Designing a nanobody against a DUF4476 domain-containing protein

The binder covers a largely helical surface of its target, a DUF4476 domain-containing protein, together with neighbouring loops. This surface mixes hydrophobic side chains with polar and charged ones. The binder is a nanobody (VHH) of 126 residues, and all three of its CDR loops reach the target. Every structure and binding outcome described here comes from computed models of the complex, with nothing measured.

Target sequence: MKKFSILILLMLCPLASFAKGPNCYSWPMNMTLAWMKNENIVDIRKLDESKTKITQLVSEEIKKGVYTQIYNFVFYDTHGNSYQVITKSQASYEECSISDVNKYLISKSQVH

Starting design: EVQLVESGGGVVQPGGSLRLSCAASGFTSRFSQRYWYRQAAGIERELIASIDGLGSANYVDSVKGRFTISRDNSENTMYLQMNSLRAEDTGLYYCAKPDPLSLPPFASSAREGLVWGQGTLVTVSS

The two are predicted to dock like this:
Amino acid sequence: MKKFSILILLMLCPLASFAKGPNCYSWPMNMTLAWMKNENIVDIRKLDESKTKITQLVSEEIKKGVYTQIYNFVFYDTHGNSYQVITKSQASYEECSISDVNKYLISKSQVH
Amino acid sequence: EVQLVESGGGVVQPGGSLRLSCAASGFTSRFSQRYWYRQAAGIERELIASIDGLGSANYVDSVKGRFTISRDNSENTMYLQMNSLRAEDTGLYYCAKPDPLSLPPFASSAREGLVWGQGTLVTVSS
Repeated sequence: MKKFSILILLMLCPLASFAKGPNCYSWPMNMTLAWMKNENIVDIRKLDESKTKITQLVSEEIKKGVYTQIYNFVFYDTHGNSYQVITKSQASYEECSISDVNKYLISKSQVH
Repeated sequence: EVQLVESGGGVVQPGGSLRLSCAASGFTSRFSQRYWYRQAAGIERELIASIDGLGSANYVDSVKGRFTISRDNSENTMYLQMNSLRAEDTGLYYCAKPDPLSLPPFASSAREGLVWGQGTLVTVSS
């Protein structure tokens, strides 16, 4: 019985990801919030930041110590509207802001 | 608008301990980075510790092992536990967080657009 379980666990170990990279979600999030403010997409003061959803979709090392990271952000306001933005940026463990942040508004919807 | 208020500074002997607090009000986020900076007389403010919304902390070498940053999102408060204090630790201690309302459109650094507290003085002397 134990040997059978060990073999299953060993098959699952290779699925552990090397795509960790630095924890740099704050830079693209803040640039996105500033961008939405400046483009009049939403009054960011009315967002409920406690509901913000952050998903790292990609973290890929493109050269030694430098990662391309793609985030999915979903922001919510207090009126049931949501704003989904995908970001692309580059980061290292020493610096989260080594590139500009590309921002793509994917959807703007109201929850009923 | 975001407001930050530090507290817990004081006079302490070398080897002593202090715990600083930073209460935030206004536009806040559980995911936003929070920072502690310090400023000795005649020197620019230096970053000494940071913590992200997931609780991951970073420290400069001069405080590693002596200082611990933590946060309590339910109270919107951040802390700096300072142990084994030295005379070199004397200075004004500031908390900071980013504010997208203050962030310029062409910002090039993750630390631009910071909102600052007023500072709390820490004096380490015998």

Residues are numbered sequentially along each chain, without an antibody numbering scheme. At the start, the binder's CDR1 rests F31 against target Y25, M29, T52 and I54, while CDR2 meets target N23 and Y25. CDR3 runs across target W27, N30, A34 and K37 and reaches the loop residues I44, R45 and S97. All substitutions are in the binder, and each trial is compared with the working design, the best one up to that point.

1. T28I in CDR1 and P100V in CDR3 together leave predicted binding about the same. T28 only grazes target E49, and isoleucine finds no steady partner. V100 keeps the proline's contacts with target N30, L33, A34 and K37 and adds I44. However, binder P98 and L103 lose their packing on target N30, and binder F31 loses a backbone hydrogen bond to target Y25. Gains and losses may cancel, and neither substitution is kept.

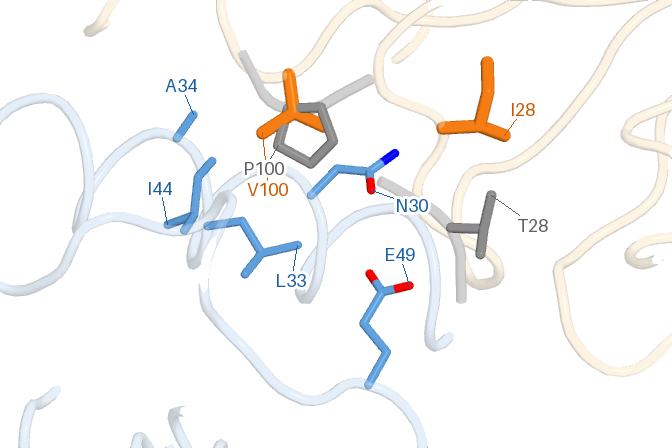
T28I and P100V near target N30, L33, A34, I44 and E49, with old side chains in gray, new ones in orange and target residues in blue. Only one of the repeated predictions is pictured each time, with dashes for its possible hydrogen bonds; the discussion ignores those that don't recur across predictions.

2. With D52T in CDR2 and S108Q in CDR3, the design is predicted to bind worse. D52 hydrogen-bonds to target N23 and lies against Y25, whereas S108 only brushes target W27 and S97. The variant cannot be placed reliably. Losing the aspartate's hydrogen bond is a plausible cost, but the two effects cannot be separated, and both substitutions are dropped.

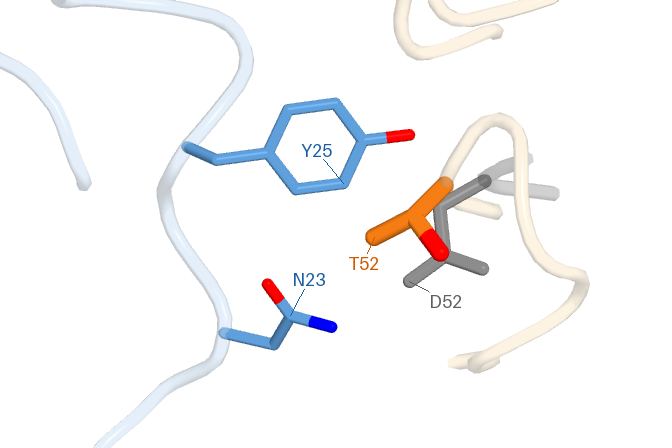
D52T beside target N23 and Y25.

3. P105F and S109L, both in CDR3, make predicted binding far worse. The original residues make only glancing contact, P105 with target N38 and S109 with target W27 and S97. Larger hydrophobic side chains might crowd the loop, but there is no dependable model of the variant to show this. The starting design stays.

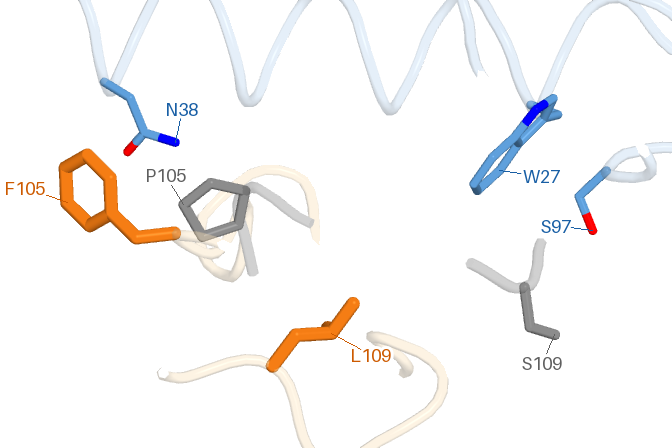
P105F and S109L laid onto the earlier design's pose, with target W27, N38 and S97.

4. The CDR3 pair P105S and S108R is predicted to bind better. S105 hydrogen-bonds to target N38, which proline hardly reaches, and makes a backbone hydrogen bond to target K103. R108 only skims target W27, S97, I98 and S99. Binder L103 gains backbone hydrogen bonds to target K37 and N38, while binder F31 loses its bond to target Y25. Serine offers a hydroxyl and a backbone NH that proline lacks, which may help, although its effect is not isolated. Both substitutions enter the working design.

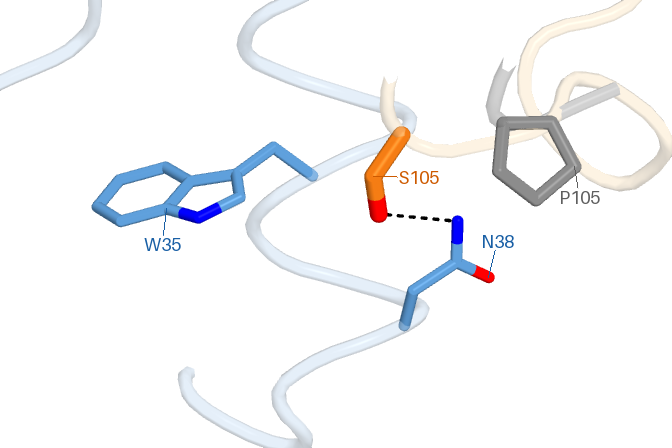
P105S with target W35 and N38.

5. S102A in CDR3 makes no appreciable difference to predicted binding. Serine and alanine both sit at the edge of contact with target K37, so the hydroxyl appears to contribute little. S102 is retained.

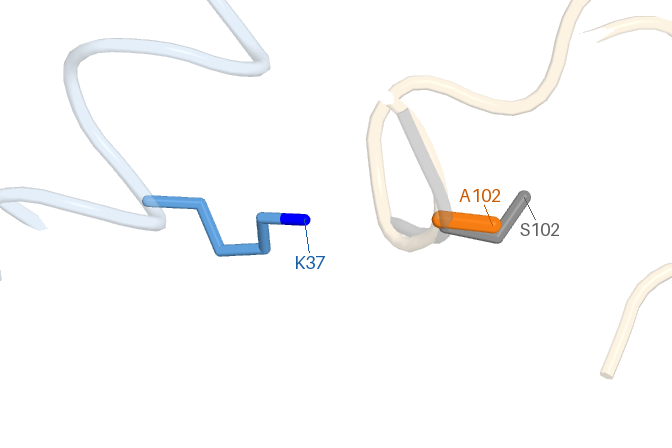
S102A next to target K37.

6. P100I in CDR3 gives a design that is predicted to bind better. In the working design, proline packs only against target L33. Isoleucine extends that packing to target N30 and A34 and keeps the backbone hydrogen bond to K37. Its larger aliphatic side chain probably fills the space against the helix more completely. P100I is carried forward.

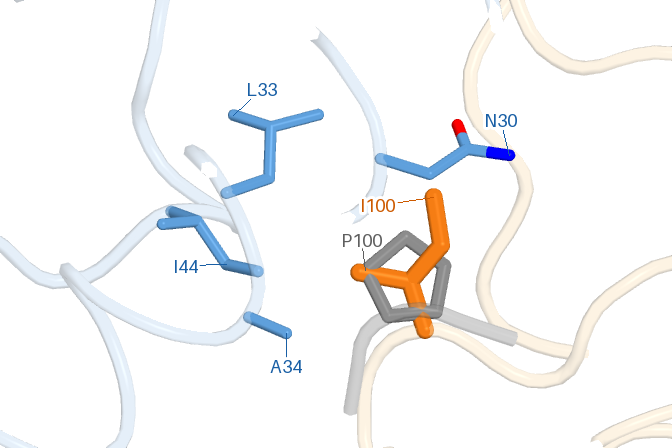
P100I among target N30, L33, A34 and I44.

7. Predicted binding is better with F31L in CDR1. Phenylalanine lies against target Y25, M29, E49, T52 and I54. Leucine keeps the packing on M29, E49 and T52, and its backbone hydrogen bond goes to target Y25 instead of S26. Binder A107 gains a backbone hydrogen bond to target D100, while binder F27, R30 and I100 each lose some packing. The smaller side chain may let the binder settle more comfortably despite touching less. F31L joins the working design.

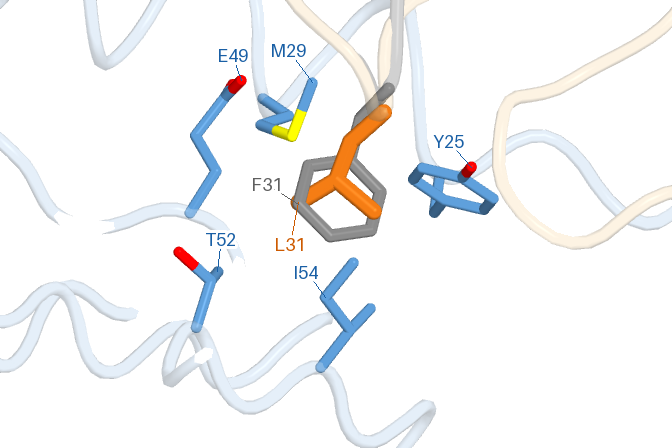
F31L with target Y25, M29, E49, T52 and I54.

8. The L101E variant, altered in CDR3, is predicted to bind worse. Leucine rests on target I44 and R45. Glutamate forms a salt bridge with R45 and keeps the backbone hydrogen bond to target K37, but gives up I44. The charge pair apparently does not repay the lost hydrophobic contact, and L101 stays.

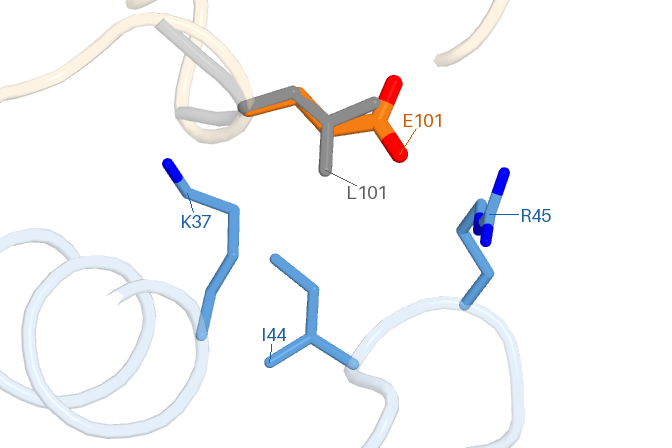
L101E beside target K37, I44 and R45.

9. I100N in CDR3 leads to far worse predicted binding. Isoleucine sits against target N30 and L33, and the asparagine variant yields no trustworthy pose. A polar amide is probably a poor replacement for that nonpolar packing, even at a similar size. The substitution is discarded.

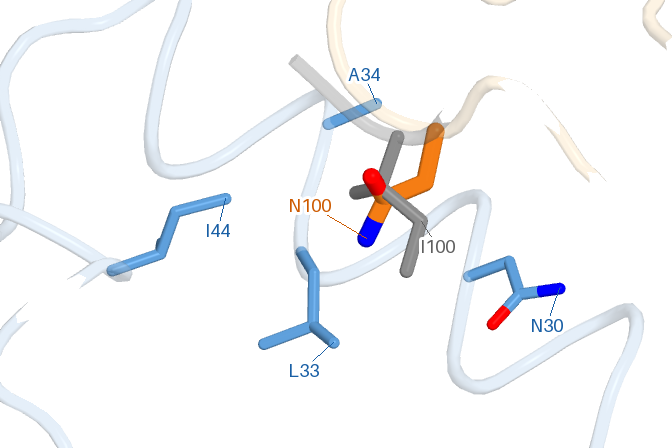
I100N laid onto the earlier design's pose, with target N30, L33, A34 and I44.

10. With I100Y, the design is predicted to bind far worse. Tyrosine keeps the packing on target N30 and L33, reaches I44, hydrogen-bonds to N30 and makes a backbone hydrogen bond to K37. Meanwhile, binder L101 loses its own contact with target I44. The ring may be taking room that its neighbour needs, and I100 remains.

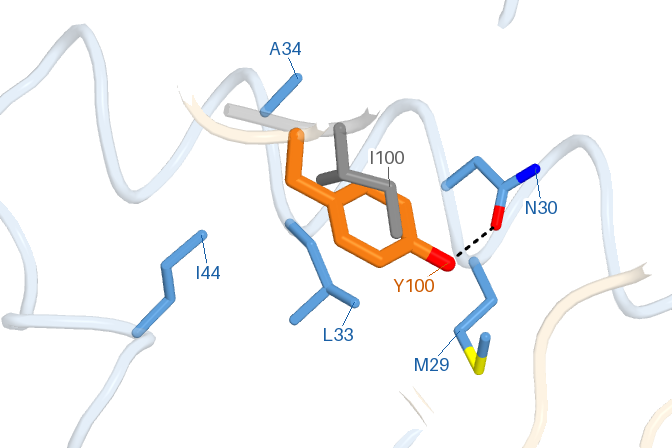
I100Y among target M29, N30, L33, A34 and I44.

11. I100W makes predicted binding far worse. Tryptophan adds target M29 and I44 to the isoleucine's packing partners and hydrogen-bonds to N30, while binder A107 loses its backbone bond to target D100. Together with tyrosine, this suggests that a large ring here disturbs the overall fit, however much it touches. The working design is unchanged.

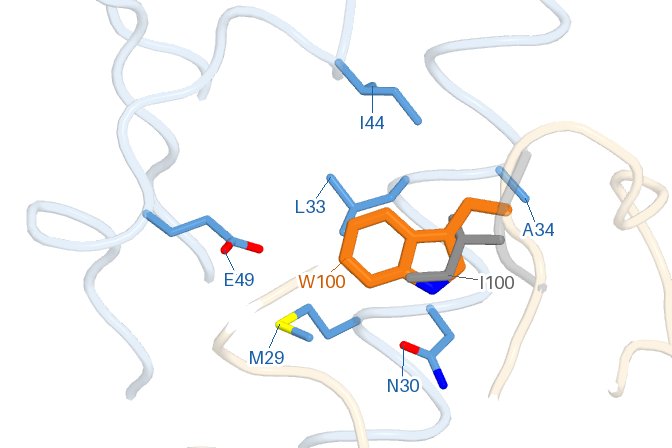
I100W with target M29, N30, L33, A34, I44 and E49.

12. The F106R variant, altered in CDR3, is predicted to bind about as well as the working design. Both side chains lie against target D100, and arginine adds a salt bridge to it. The cost of taking charged groups out of water may offset their attraction. F106 is kept.

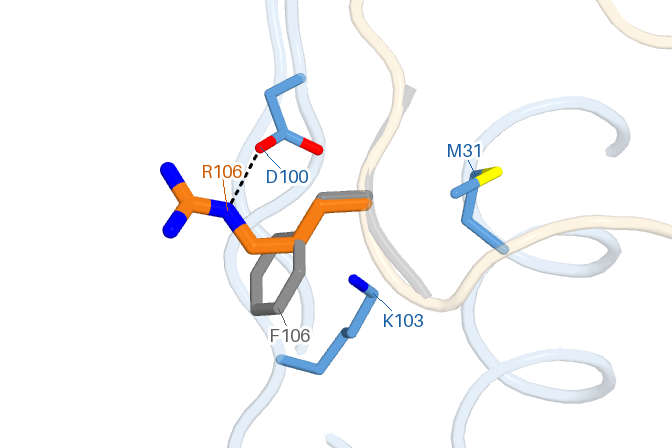
F106R near target M31, D100 and K103.

13. L31I in CDR1 gives far worse predicted binding. Isoleucine keeps the backbone hydrogen bond to target Y25 and the packing on M29 and T52, but loses E49. Binder A107 also loses its bond to target D100, while binder I100 regains target A34. Branching nearer the backbone may suit this site poorly, though these modest contact changes do not explain so large a drop. L31 stays.

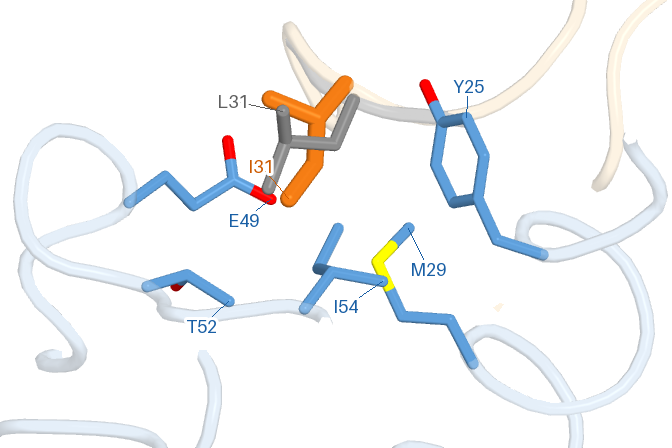
L31I with target Y25, M29, E49, T52 and I54.

14. S102R in CDR3 leaves predicted binding essentially unchanged. Arginine, like serine, only brushes target K37. The backbone hydrogen bond between binder A107 and target D100 disappears without evident cost, which suggests that it is not decisive by itself. The substitution is not adopted.

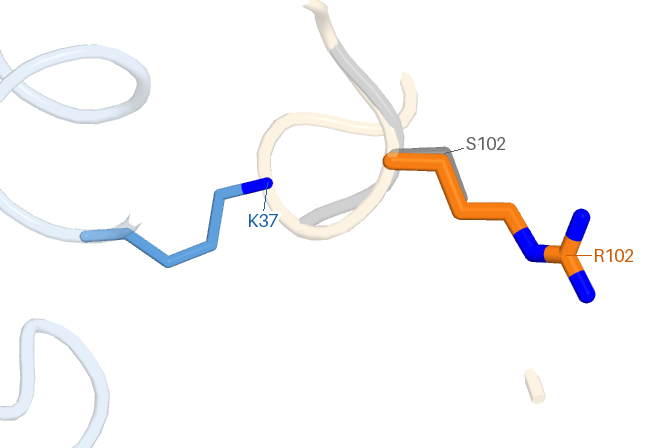
S102R next to target K37.

15. With S29K in CDR1, the binder is predicted to bind worse. Serine hydrogen-bonds to target E49. Lysine instead lies along target L33 and E49 and bonds to the backbone of I44, forming no salt bridge with the glutamate. Binder L31 gains a backbone hydrogen bond to target E49, but the new contacts seem not to replace the short polar link, perhaps because fixing a flexible lysine is costly. S29 is retained.

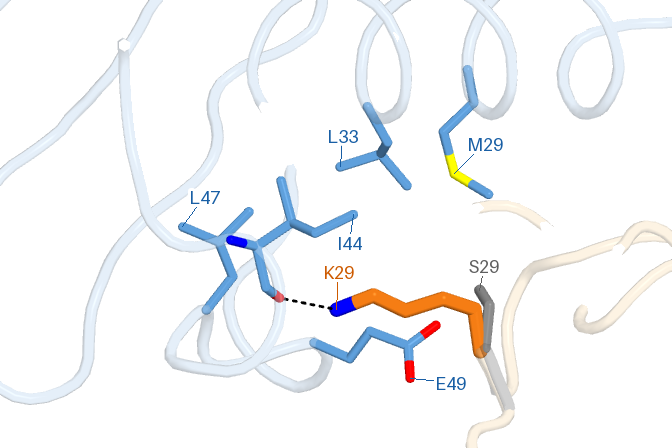
S29K among target M29, L33, I44, L47 and E49.

16. F106V in CDR3 has little effect on predicted binding. Valine gives up the ring's packing on target D100 for faint contact with target M31 and D100, and binder A107 loses its backbone bond to that aspartate. Position 106 therefore seems tolerant of quite different side chains. The working design keeps phenylalanine.

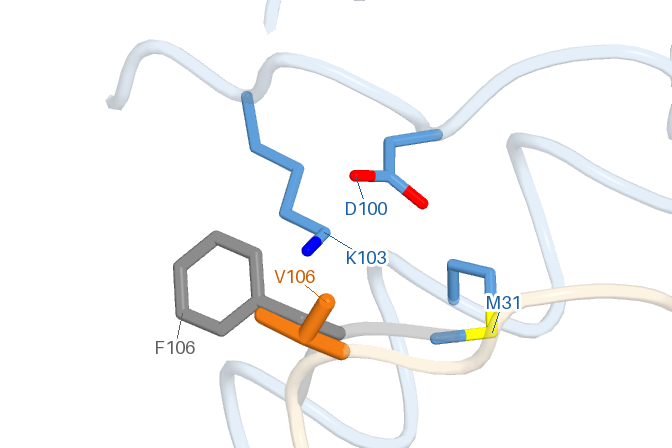
F106V near target M31, D100 and K103.

17. L101D and S109Q, both in CDR3, produce a design predicted to bind far worse. Aspartate forms a salt bridge with target R45 but loses the leucine's packing on both I44 and R45. Q109, like serine, scarcely meets target W27 and S97. Binder L103 loses a backbone bond to target K37, though it and I100 gain some packing. The result resembles L101E, but S109Q may share the blame. Neither is kept.

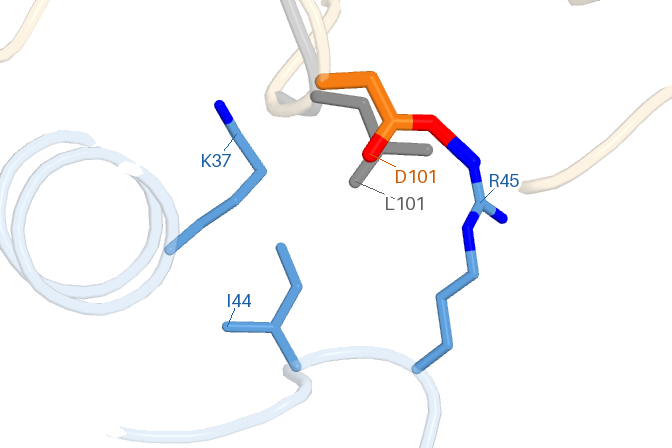
L101D beside target K37, I44 and R45.

18. L103R in CDR3 results in far worse predicted binding. Arginine preserves the leucine's packing on target A34 and its backbone hydrogen bonds to K37 and N38, and it adds target M31. The contacts do not account for the decline. One possibility is that a positive charge is unwelcome beside these nonpolar residues and target K37. L103 remains.

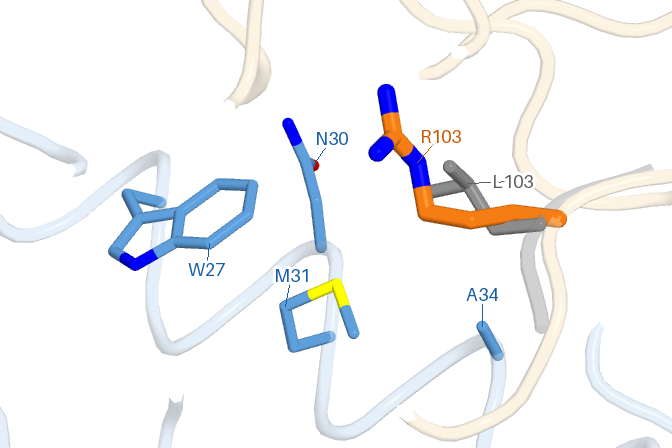
L103R with target W27, N30, M31 and A34.

19. The L101Y variant is predicted to bind worse. Tyrosine keeps the leucine's contacts with target I44 and R45 and also leans on K37. Binder L54 and A107 gain contacts with target Y25 and W27 respectively, but binder L103 loses target A34, and A107 its bond to target D100. The ring may shift CDR3 away from its preferred fit, and the substitution is dropped.

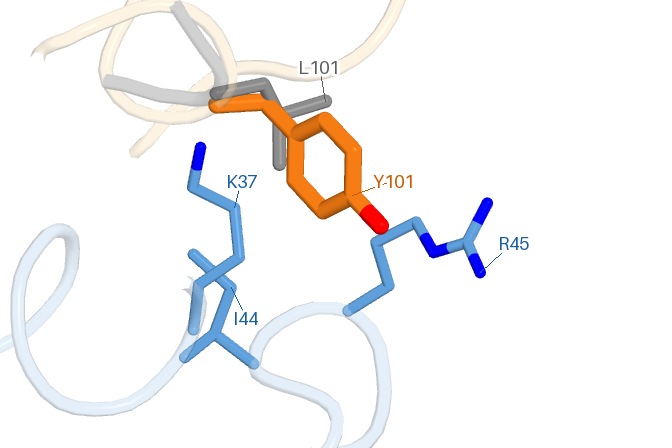
L101Y beside target K37, I44 and R45.

The best design overall is the one from trial 7, carrying F31L, P100I, P105S and S108R. It is predicted to bind far better than the starting design, and its interface is modelled with moderate confidence.

Final design: EVQLVESGGGVVQPGGSLRLSCAASGFTSRLSQRYWYRQAAGIERELIASIDGLGSANYVDSVKGRFTISRDNSENTMYLQMNSLRAEDTGLYYCAKPDILSLPSFARSAREGLVWGQGTLVTVSS

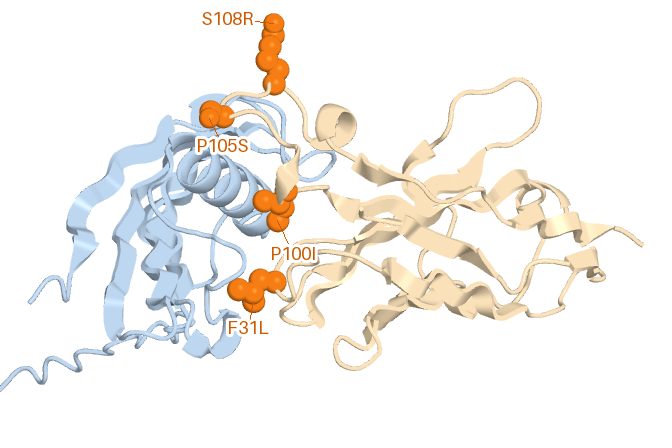
The whole final complex, with the target in pale blue, the binder in pale orange and the side chains that differ from the start as orange spheres.

Against this target, the predictions favor medium-sized aliphatic side chains at the main packing positions. Binder L31 sits on target M29, E49 and T52, where leucine does better than either phenylalanine or isoleucine. In CDR3, I100 covers target N30 and L33, L101 covers target I44 and R45, and L103 covers target A34, with backbone hydrogen bonds tying this stretch to target K37 and N38.

Around that core, the predictions favor short polar residues: binder S29 at target E49, binder S105 at target N38 and binder D52 at target N23. The evidence for the last two comes only from paired substitutions, and the contribution of R108 is likewise unresolved. Binder positions 102 and 106 accept the replacements tried, without a predicted gain.

The changes to avoid, according to the models, are large rings at binder positions 100 and 101, asparagine at 100, isoleucine at 31, lysine at 29, an acid at 101 and arginine at 103. Neither an added salt bridge nor a wider spread of contacts reliably improves predicted binding here, and a side chain of fitting size and shape appears to matter more.